The starting design was a 93-residue minibinder modelled against a TPR-like protein from Gloeophyllaceae. All structures and binding effects described here were computed, and none was measured in a laboratory.

Target sequence: MSKAETGEAERIERERKTGLAAYKNKDFKAAIRHLEKARKVSPDDISILVALGGAYLHIKDYQKSVDACEKVVRLCEGRPEGNTPAAEALATLSHAYFKLGDAPRALKCYRRSLAKYHGDIFSKLDKSKLPSKS

Starting binder: NKEEIKEITVEAFIDQIKFFLSSWGDYDGDLDEEDEEELREALADGFDNSDLSDLSEEVKKIDEDDEDIDKDFLEWMLISFEEVAEEIKKIAQ

The predicted pose of the binder on its target:
């Protein structure tokens, strides 16, 4: 890598770390500023997306929270090491959908979050709520 | 067995409540051991008896600040626990 590319990579990593620290400190607007810069270079970074989902939720941009967290869920699909970030993203999704007034999606995401932590019994809950076959 | 299913359900809701609390207010995911055990006992009782009155009292201990804690969503989570618990009991039969 050239010196310019190395400096760019180091600057982007600093943006990522600064943004995650801002999120931990509940400075959600600063977190979004830094993490969006880092996301341009690392668009599939799970830690960035989870933090953006939470930060957008806190500033009441529920649709952007949904967009970030839906991507976390897709990226974690089928990967056992992805269960914790997926469960967290689904919990955030349930909250964002609740605030958007979409109670059915909120409940579905909440149940999916439980399934990521605790297995097959909660996955059956998702199917048992289908109303059309009684 | 039914006791094992109860423990799994209660722990799953504790994980979700801890995640919610760590995202809001001054909590950094630091529900202390005494508060966590209190929550566990309230959820276990709610699972057995379909009675969330003790858990409702725990929610009342949360600071009254609408911007820091979304109490409407927290109450919705508690209602969802009762629904989930009843459905799990039926599936486990």
């Amino acid at each position: 890598m050239s010196k310019a590319e190395t400096g760019e990579a180091e600057r982007i990593e600093r943006e990522r770390k600064t943004g995650l620290a801002a999120y931990k400190n509940k400075d959600f607007k600063a977190a979004i500023r830094h993490l969006e810069k880092a996301r341009k270079v690392s668009p599939d970074d799970i830690s960035i997306l989870v933090a953006l989902g939470g930060a957008y939720l806190h500033i009441k941009d529920y649709q952007k929270s949904v967009d970030a967290c839906e991507k976390v869920v897709r990226l974690c699909e089928g990967r056992p090491e992805g269960n914790t970030p997926a469960a967290e993203a689904l919990a955030t999704l349930s909250h964002a959908y609740f605030k958007l007034g979409d109670a059915p999606r909120a409940l579905k995401c909440y149940r999916r979050s439980l399934a990521k932590y605790h297995g097959d019994i909660f996955s059956k809950l998702d199917k048992s709520k289908l109303p059309s076959k009684s | 067995n039914k006791e094992e299913i109860k423990e799994i359900t209660v722990e799953a809701f504790i994980d979700q409540i801890k995640f919610f609390l760590s995202s809001w207010g001054d909590y950094d995911g630091d529900l202390d051991e005494e508060d966590e055990e209190e929550l566990r006992e309230a959820l276990a009782d709610g699972f057995d008896n379909s009675d969330l009155s003790d858990l409702s009292e725990e929610v009342k201990k949360i600071d009254e600040d609408d911007e820091d804690i979304d109490k409407d969503f927290l109450e919705w989570m508690l209602i969802s626990f009762e629904e989930v618990a009843e459905e799990i009991k039926k599936i486990a039969q």

The binder sat on a largely helical surface, using its first and fourth helices. In helix 1, Ala12 lay against target His118 and Phe122, Gln16 against Tyr110, Leu114 and Tyr117, and Trp24 against Leu57, His58 and His95. In helix 4, Phe73 and Trp76 shared target Phe98, while Ile88 met Ile121, Phe122 and Leu125. Binder Asp70 and Glu87 formed salt bridges with target Lys99 and Arg111, respectively. This design was the initial reference, the best so far, on which mutants were built and against which they were compared.

The binder bearing Glu87→Gln was predicted to perform like the reference. The neutral amide gave up the salt bridge to target Arg111 and the contact with Lys129, but kept Leu125 and hydrogen-bonded to Ser128. The salt bridge therefore seemed replaceable. The mutation was not kept.

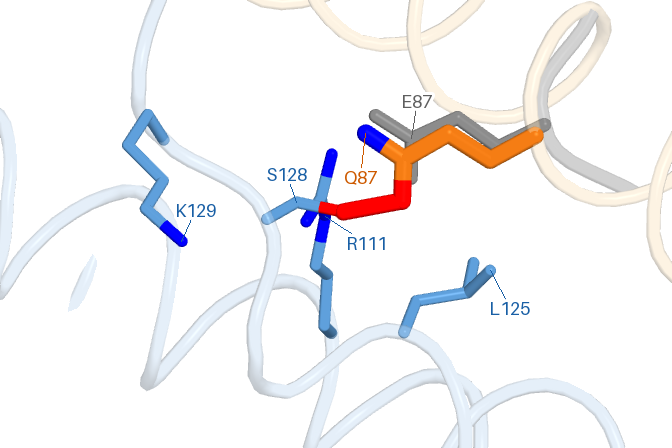
Glu87→Gln beside target Arg111, Leu125, Ser128 and Lys129, with the old side chain gray, the new one orange and target residues blue. Only one of the repeated predictions is pictured each time, with dashes for its possible hydrogen bonds; the discussion ignores those that don't recur across predictions.

The mutant combining Asp15→Lys, Gln16→Ile, Phe20→Ala and Ile88→Trp was predicted to be strongly affinity-lowering. It could not be placed reliably on the target. Isoleucine could not reproduce Gln16's hydrogen bond to target Ser113, and tryptophan may have crowded Ile88's hydrophobic site, but no single cause was isolated.

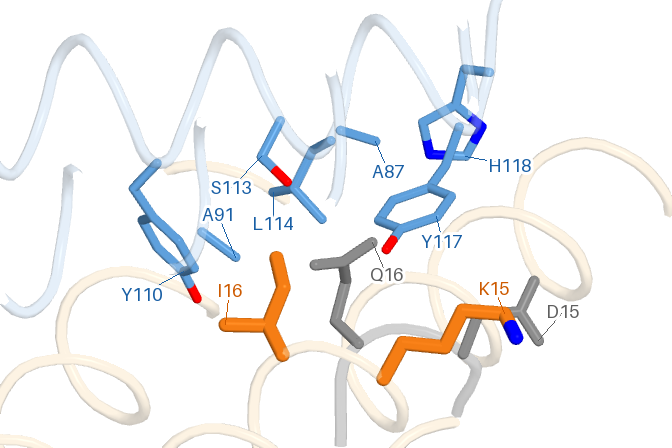
Gln16→Ile and Asp15→Lys near target Tyr110, Ser113, Leu114, Tyr117 and His118.

Together, Ser23→Tyr, Trp24→Phe, Trp76→Lys and Val84→Ile lowered predicted affinity sharply. No dependable pose emerged. Both tryptophans had made broad contacts, and putting a charge where Trp76 had met target Phe98, Ala106, Leu107 and Tyr110 was a plausible liability.

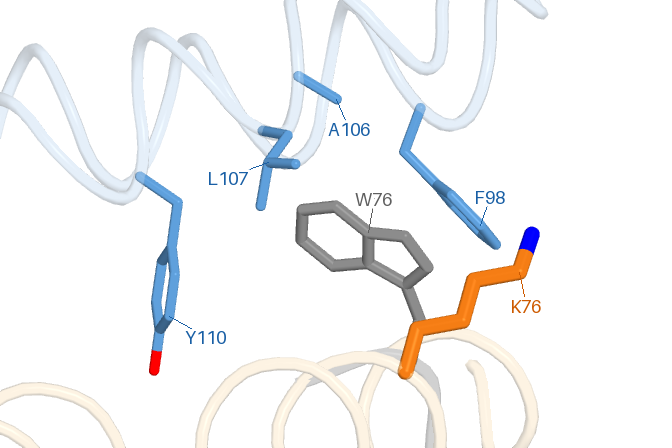
Trp76→Lys laid onto the earlier pose, with target Phe98, Ala106, Leu107 and Tyr110.

The computed verdict on Gln16→Phe, Phe19→Tyr, Phe20→Ile and Asp72→Thr was greatly reduced binding. The binder's position became uncertain. Gln16 again lost its polar tip, while positions 20 and 72 changed shape beside target His95 and Phe98, respectively. Any of these might have contributed.

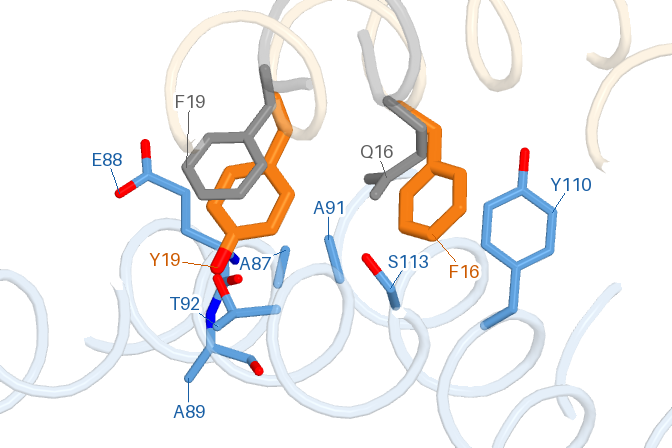
Gln16→Phe and Phe19→Tyr laid onto the earlier pose, near target Glu88, Ala91, Tyr110 and Ser113.

For predicted binding, the combination of Ala12→Pro, Phe13→Ala, Asp70→Leu and Ile91→Val was very harmful. The model gave no trustworthy complex. Proline could have distorted helix 1 beside target His118, and leucine could replace neither Asp70's hydrogen bond to His95 nor its salt bridge to Lys99.

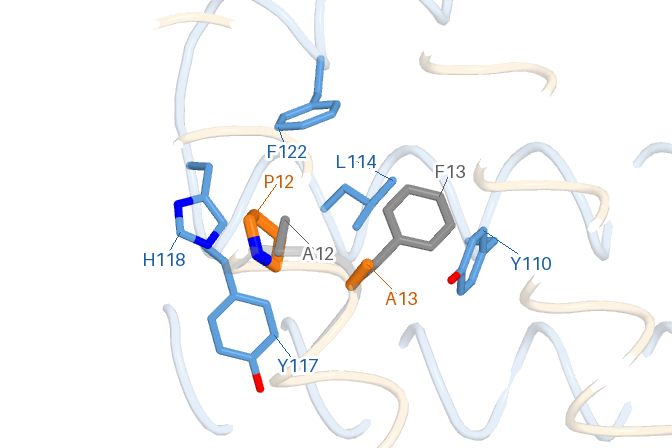
Ala12→Pro and Phe13→Ala laid onto the earlier pose, near target Tyr110, His118 and Phe122.

The Glu11→Ile, Glu67→Leu, Phe73→Met and Val84→Thr mutant was expected to bind far less strongly. Its placement was unresolved. The glutamates had made little or no contact, so suspicion fell on losing the ring against target Ser94, His95 and Phe98, or on adding a hydroxyl beside Leu114 and Phe122.

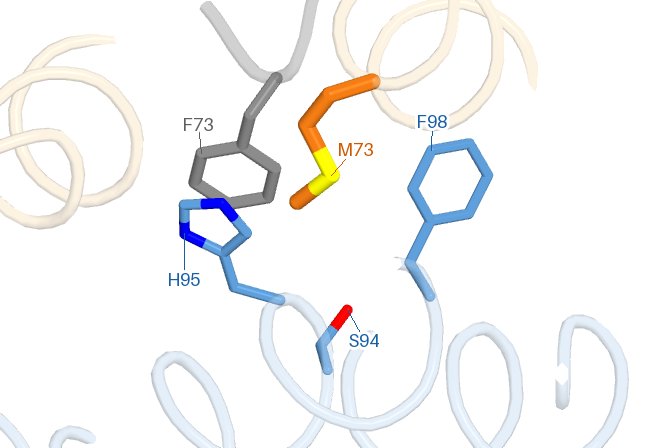
Phe73→Met beside target Ser94, His95 and Phe98.

The binder bearing Phe19→Arg, Asp30→Glu and Ser50→Gly outperformed the reference in the predictions, and replaced it. Phe19 had rested on target Glu88 and Ala91, whereas arginine lay against Tyr117. A positive side chain may suit a spot near both an aromatic ring and an acid, though the two loop mutations, which made no steady contact, could also have helped. Binder Asp15 gained contact with target His118, while Gln16 lost Ser113 and Tyr117.

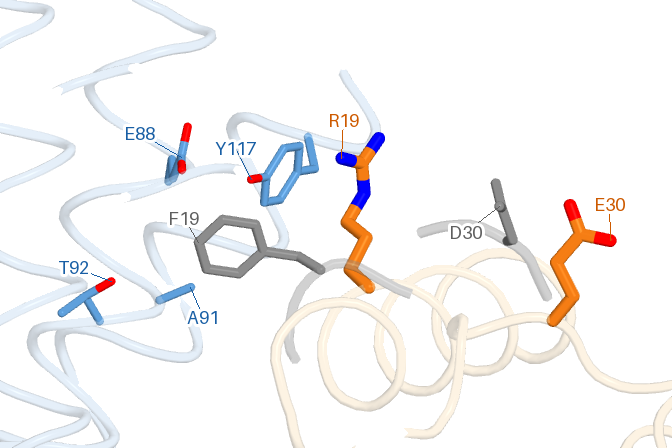
Phe19→Arg and Asp30→Glu, shown with target Glu88, Ala91, Thr92 and Tyr117.

The mutant with Arg19→Lys, Phe20→Trp and Trp76→Arg was computed to be severely affinity-lowering. No reliable binding arrangement was found. A charge had again replaced Trp76 on the mostly nonpolar patch around target Phe98 and Leu107, again alongside other mutations.

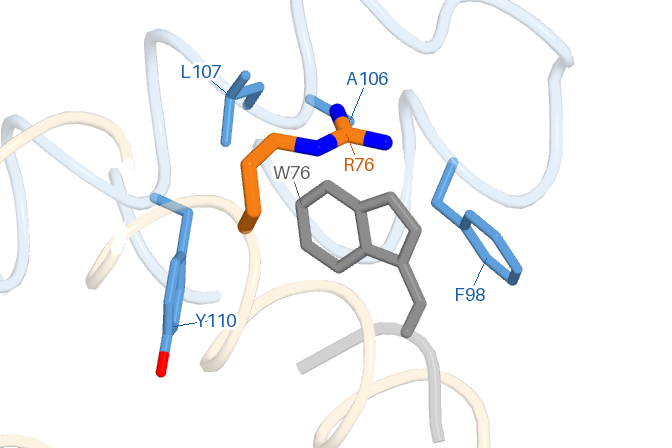
Trp76→Arg laid onto the earlier pose, with target Phe98, Ala106, Leu107 and Tyr110.

In combination, Ile5→Leu, Asp15→Asn and Arg19→Glu cut predicted affinity steeply. Glu19 hydrogen-bonded to target Tyr117 but brought its negative charge close to target Glu88, and Asn15 only grazed His118. New hydrogen bonds from binder Gln16 to target Tyr110 and Ser113 evidently did not compensate.

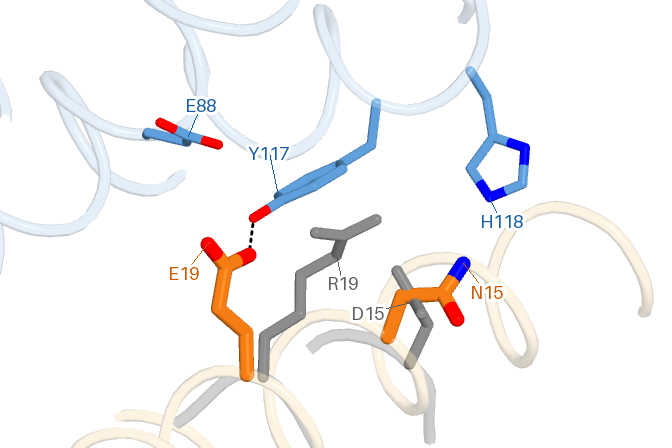
Arg19→Glu and Asp15→Asn near target Glu88, Tyr117 and His118.

The modelled verdict on Ala12→Gly, Phe73→Ala and Ser80→Trp was much weaker binding. The binder found no convincing seat. Glycine may have loosened helix 1, alanine removed the ring beside target His95 and Phe98, and tryptophan may have been too large against Tyr110.

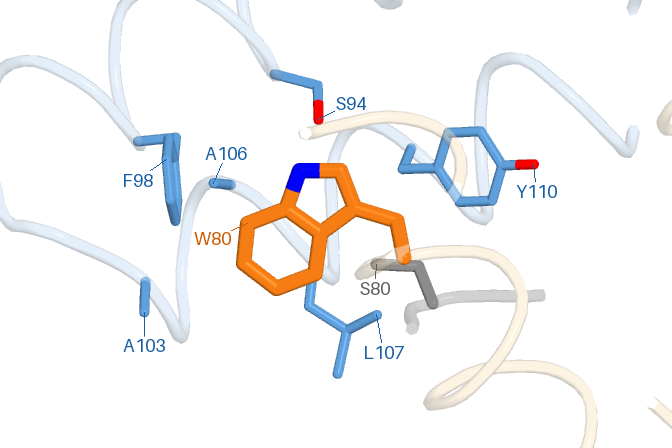
Ser80→Trp near target Phe98, Ala106, Leu107 and Tyr110.

For expected binding, the set Arg19→Glu, Val84→Leu and Ile91→Val was harmful. Glu19 again approached the like charge of target Glu88, this time without contacting Tyr117. Leu84 kept target Phe122 but lost Leu114, and Val91 still touched Leu125. Repulsion was a reasonable but unproven explanation.

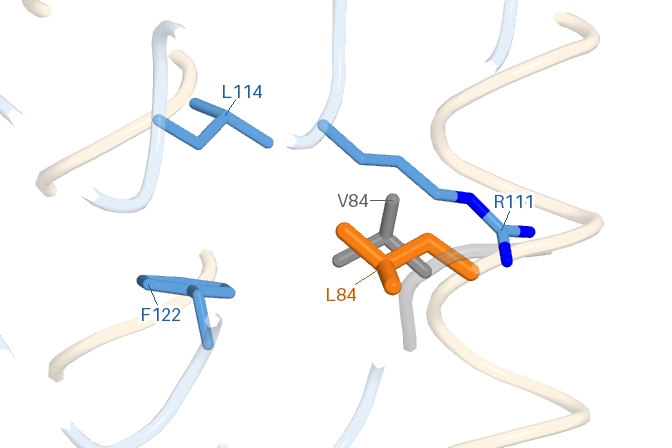
Val84→Leu beside target Arg111, Leu114 and Phe122.

The Ser80→Ala mutant was predicted to bind more strongly, and became the reference. Both side chains touched target Tyr110, and binder Gln16 regained contact with Tyr117. This gain belonged to one mutation. Alanine probably helped by removing a hydroxyl that made no hydrogen bond to the target, and by favoring the helix.

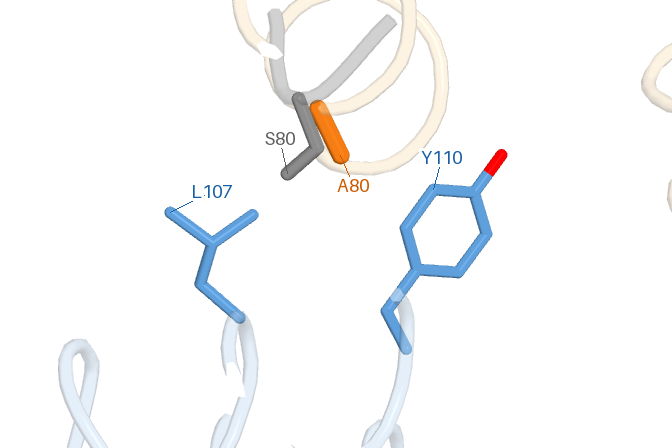
Ser80→Ala beside target Leu107 and Tyr110.

The binder bearing Arg19→Glu, Phe73→Tyr, Glu83→Arg and Glu87→Asp underperformed the reference in the calculations. Tyr73 added a hydrogen bond to target Ser94, Arg83 lay on Leu107, and Asp87 paired with Arg111. However, binder positions 16 and 19 both lost target Tyr117, and Ile91 lost Leu125. Glu19 made no steady contact here, so losing arginine may have mattered apart from any repulsion.

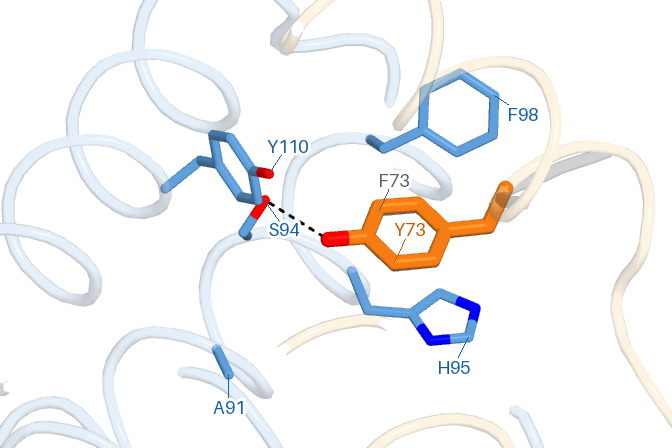
Phe73→Tyr among target Ala91, Ser94, His95, Phe98 and Tyr110.

The Ile8→Trp mutant was predicted to be affinity-lowering. Isoleucine had only brushed target Phe122, and the larger ring found no lasting partner. So small a change in contact did not readily explain the decline.

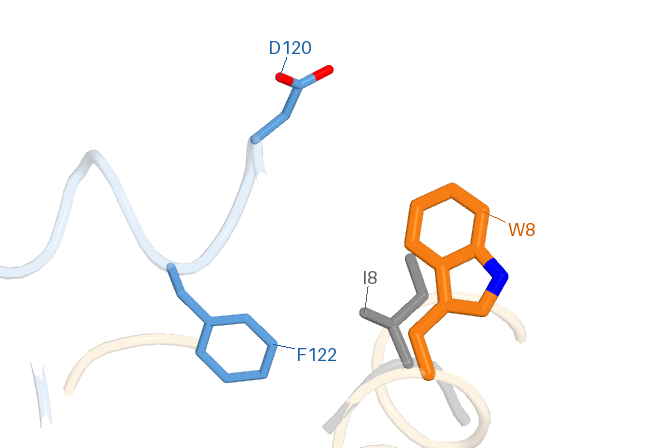
Ile8→Trp near target Asp120 and Phe122.

Jointly, Phe73→Tyr, Ile79→Lys, Phe81→Gln and Val84→Ile raised predicted affinity, and all were carried into the reference. Tyr73 kept the old ring's contacts and hydrogen-bonded to target Ser94. Gln81 reached target Tyr110, which Phe81 had not, and hydrogen-bonded to it. Ile84 lay on Tyr110 and Arg111 instead of Leu114 and Phe122, while Lys79 stayed clear. Binder Phe13 and Trp76 lost Tyr110, suggesting a rearrangement around that ring. Tyr73 and Ile84 had each appeared in poorer mutants, so credit belonged to the combination.

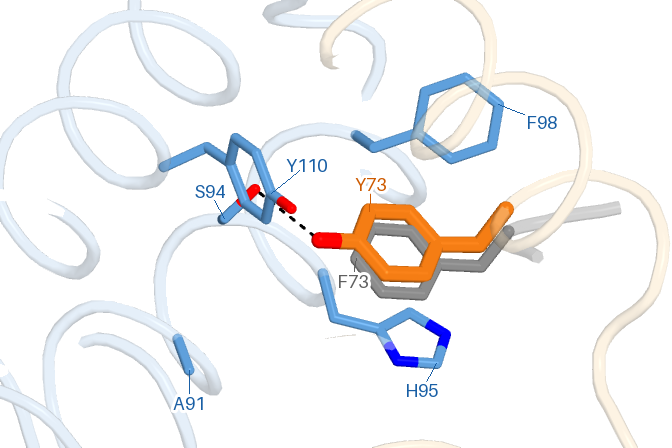
Phe73→Tyr with target Ser94, His95, Phe98 and Tyr110.

The computed verdict on Leu43→Tyr was essentially unchanged binding. Neither residue at this helix 2 position steadily touched the target. Binder Trp76 regained target Tyr110 without evident benefit, and the reference stood.

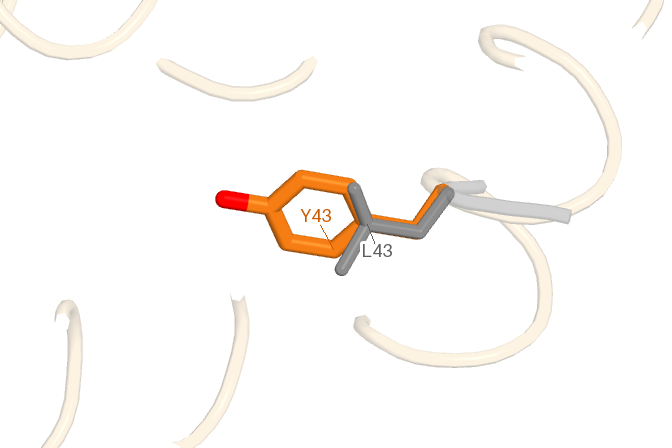
Leu43→Tyr, with no target residue close enough to draw.

For predicted binding, Glu37→Asp was inconsequential. It shortened a helix 2 side chain that lay off the interface and preserved its charge. It was not adopted.

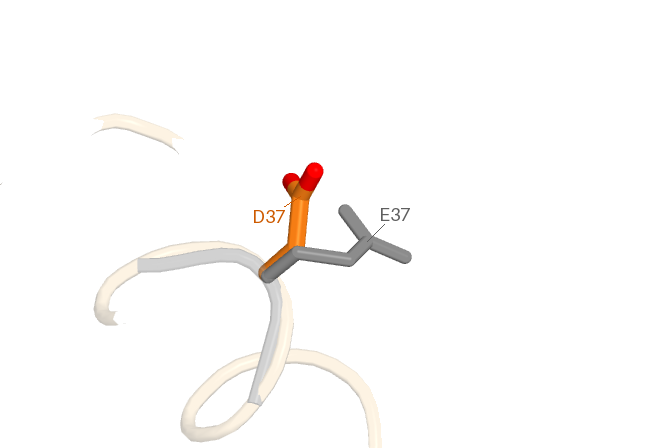
Glu37→Asp, with no target residue nearby.

The best design overall carried Phe19→Arg, Asp30→Glu, Ser50→Gly, Phe73→Tyr, Ile79→Lys, Ser80→Ala, Phe81→Gln and Val84→Ile. It was predicted to bind far better than the start, with a confidently modelled interface.

Final binder: NKEEIKEITVEAFIDQIKRFLSSWGDYDGELDEEDEEELREALADGFDNGDLSDLSEEVKKIDEDDEDIDKDYLEWMLKAQEEIAEEIKKIAQ

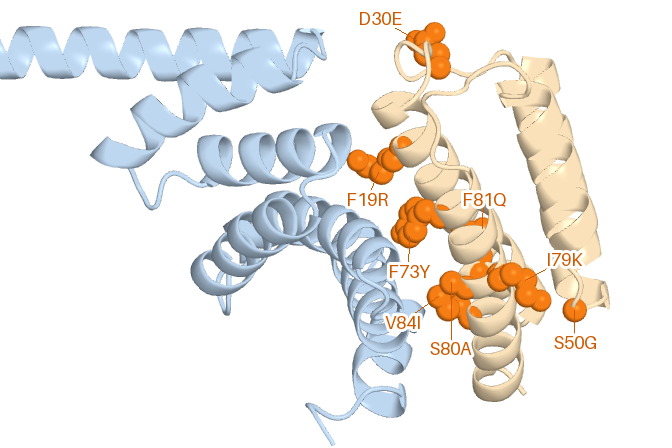
The final complex, with the target pale blue, the binder pale orange and side chains that differ from the start as orange spheres.

The predictions favored aromatic binder residues on the target surface around His95 and Phe98: Trp24, Trp76 and Tyr73, whose hydroxyl reached target Ser94, with binder Asp70 pairing with Lys99 nearby. Against target Tyr110, they favored a small nonpolar residue at binder position 80, the only improvement isolated, along with Met77, a hydrogen-bonding Gln81 and a branched Ile84. Binder Ala12 and Ile88 supplied nonpolar contact with target Phe122, Asp15 and Gln16 hydrogen-bonded to His118, and Arg19 lay on Tyr117. Position 87 tolerated a neutral amide, and the helix 2 mutations changed little.

The predictions disfavored tryptophan at binder position 8. Mutants with an acid at 19, a positive charge at 76, no ring at 73, a hydrophobic residue at 16, proline or glycine at 12, or tryptophan at 80 or 88 also fared worse. Those substitutions always came with others, so they were reasons for caution rather than individually established penalties.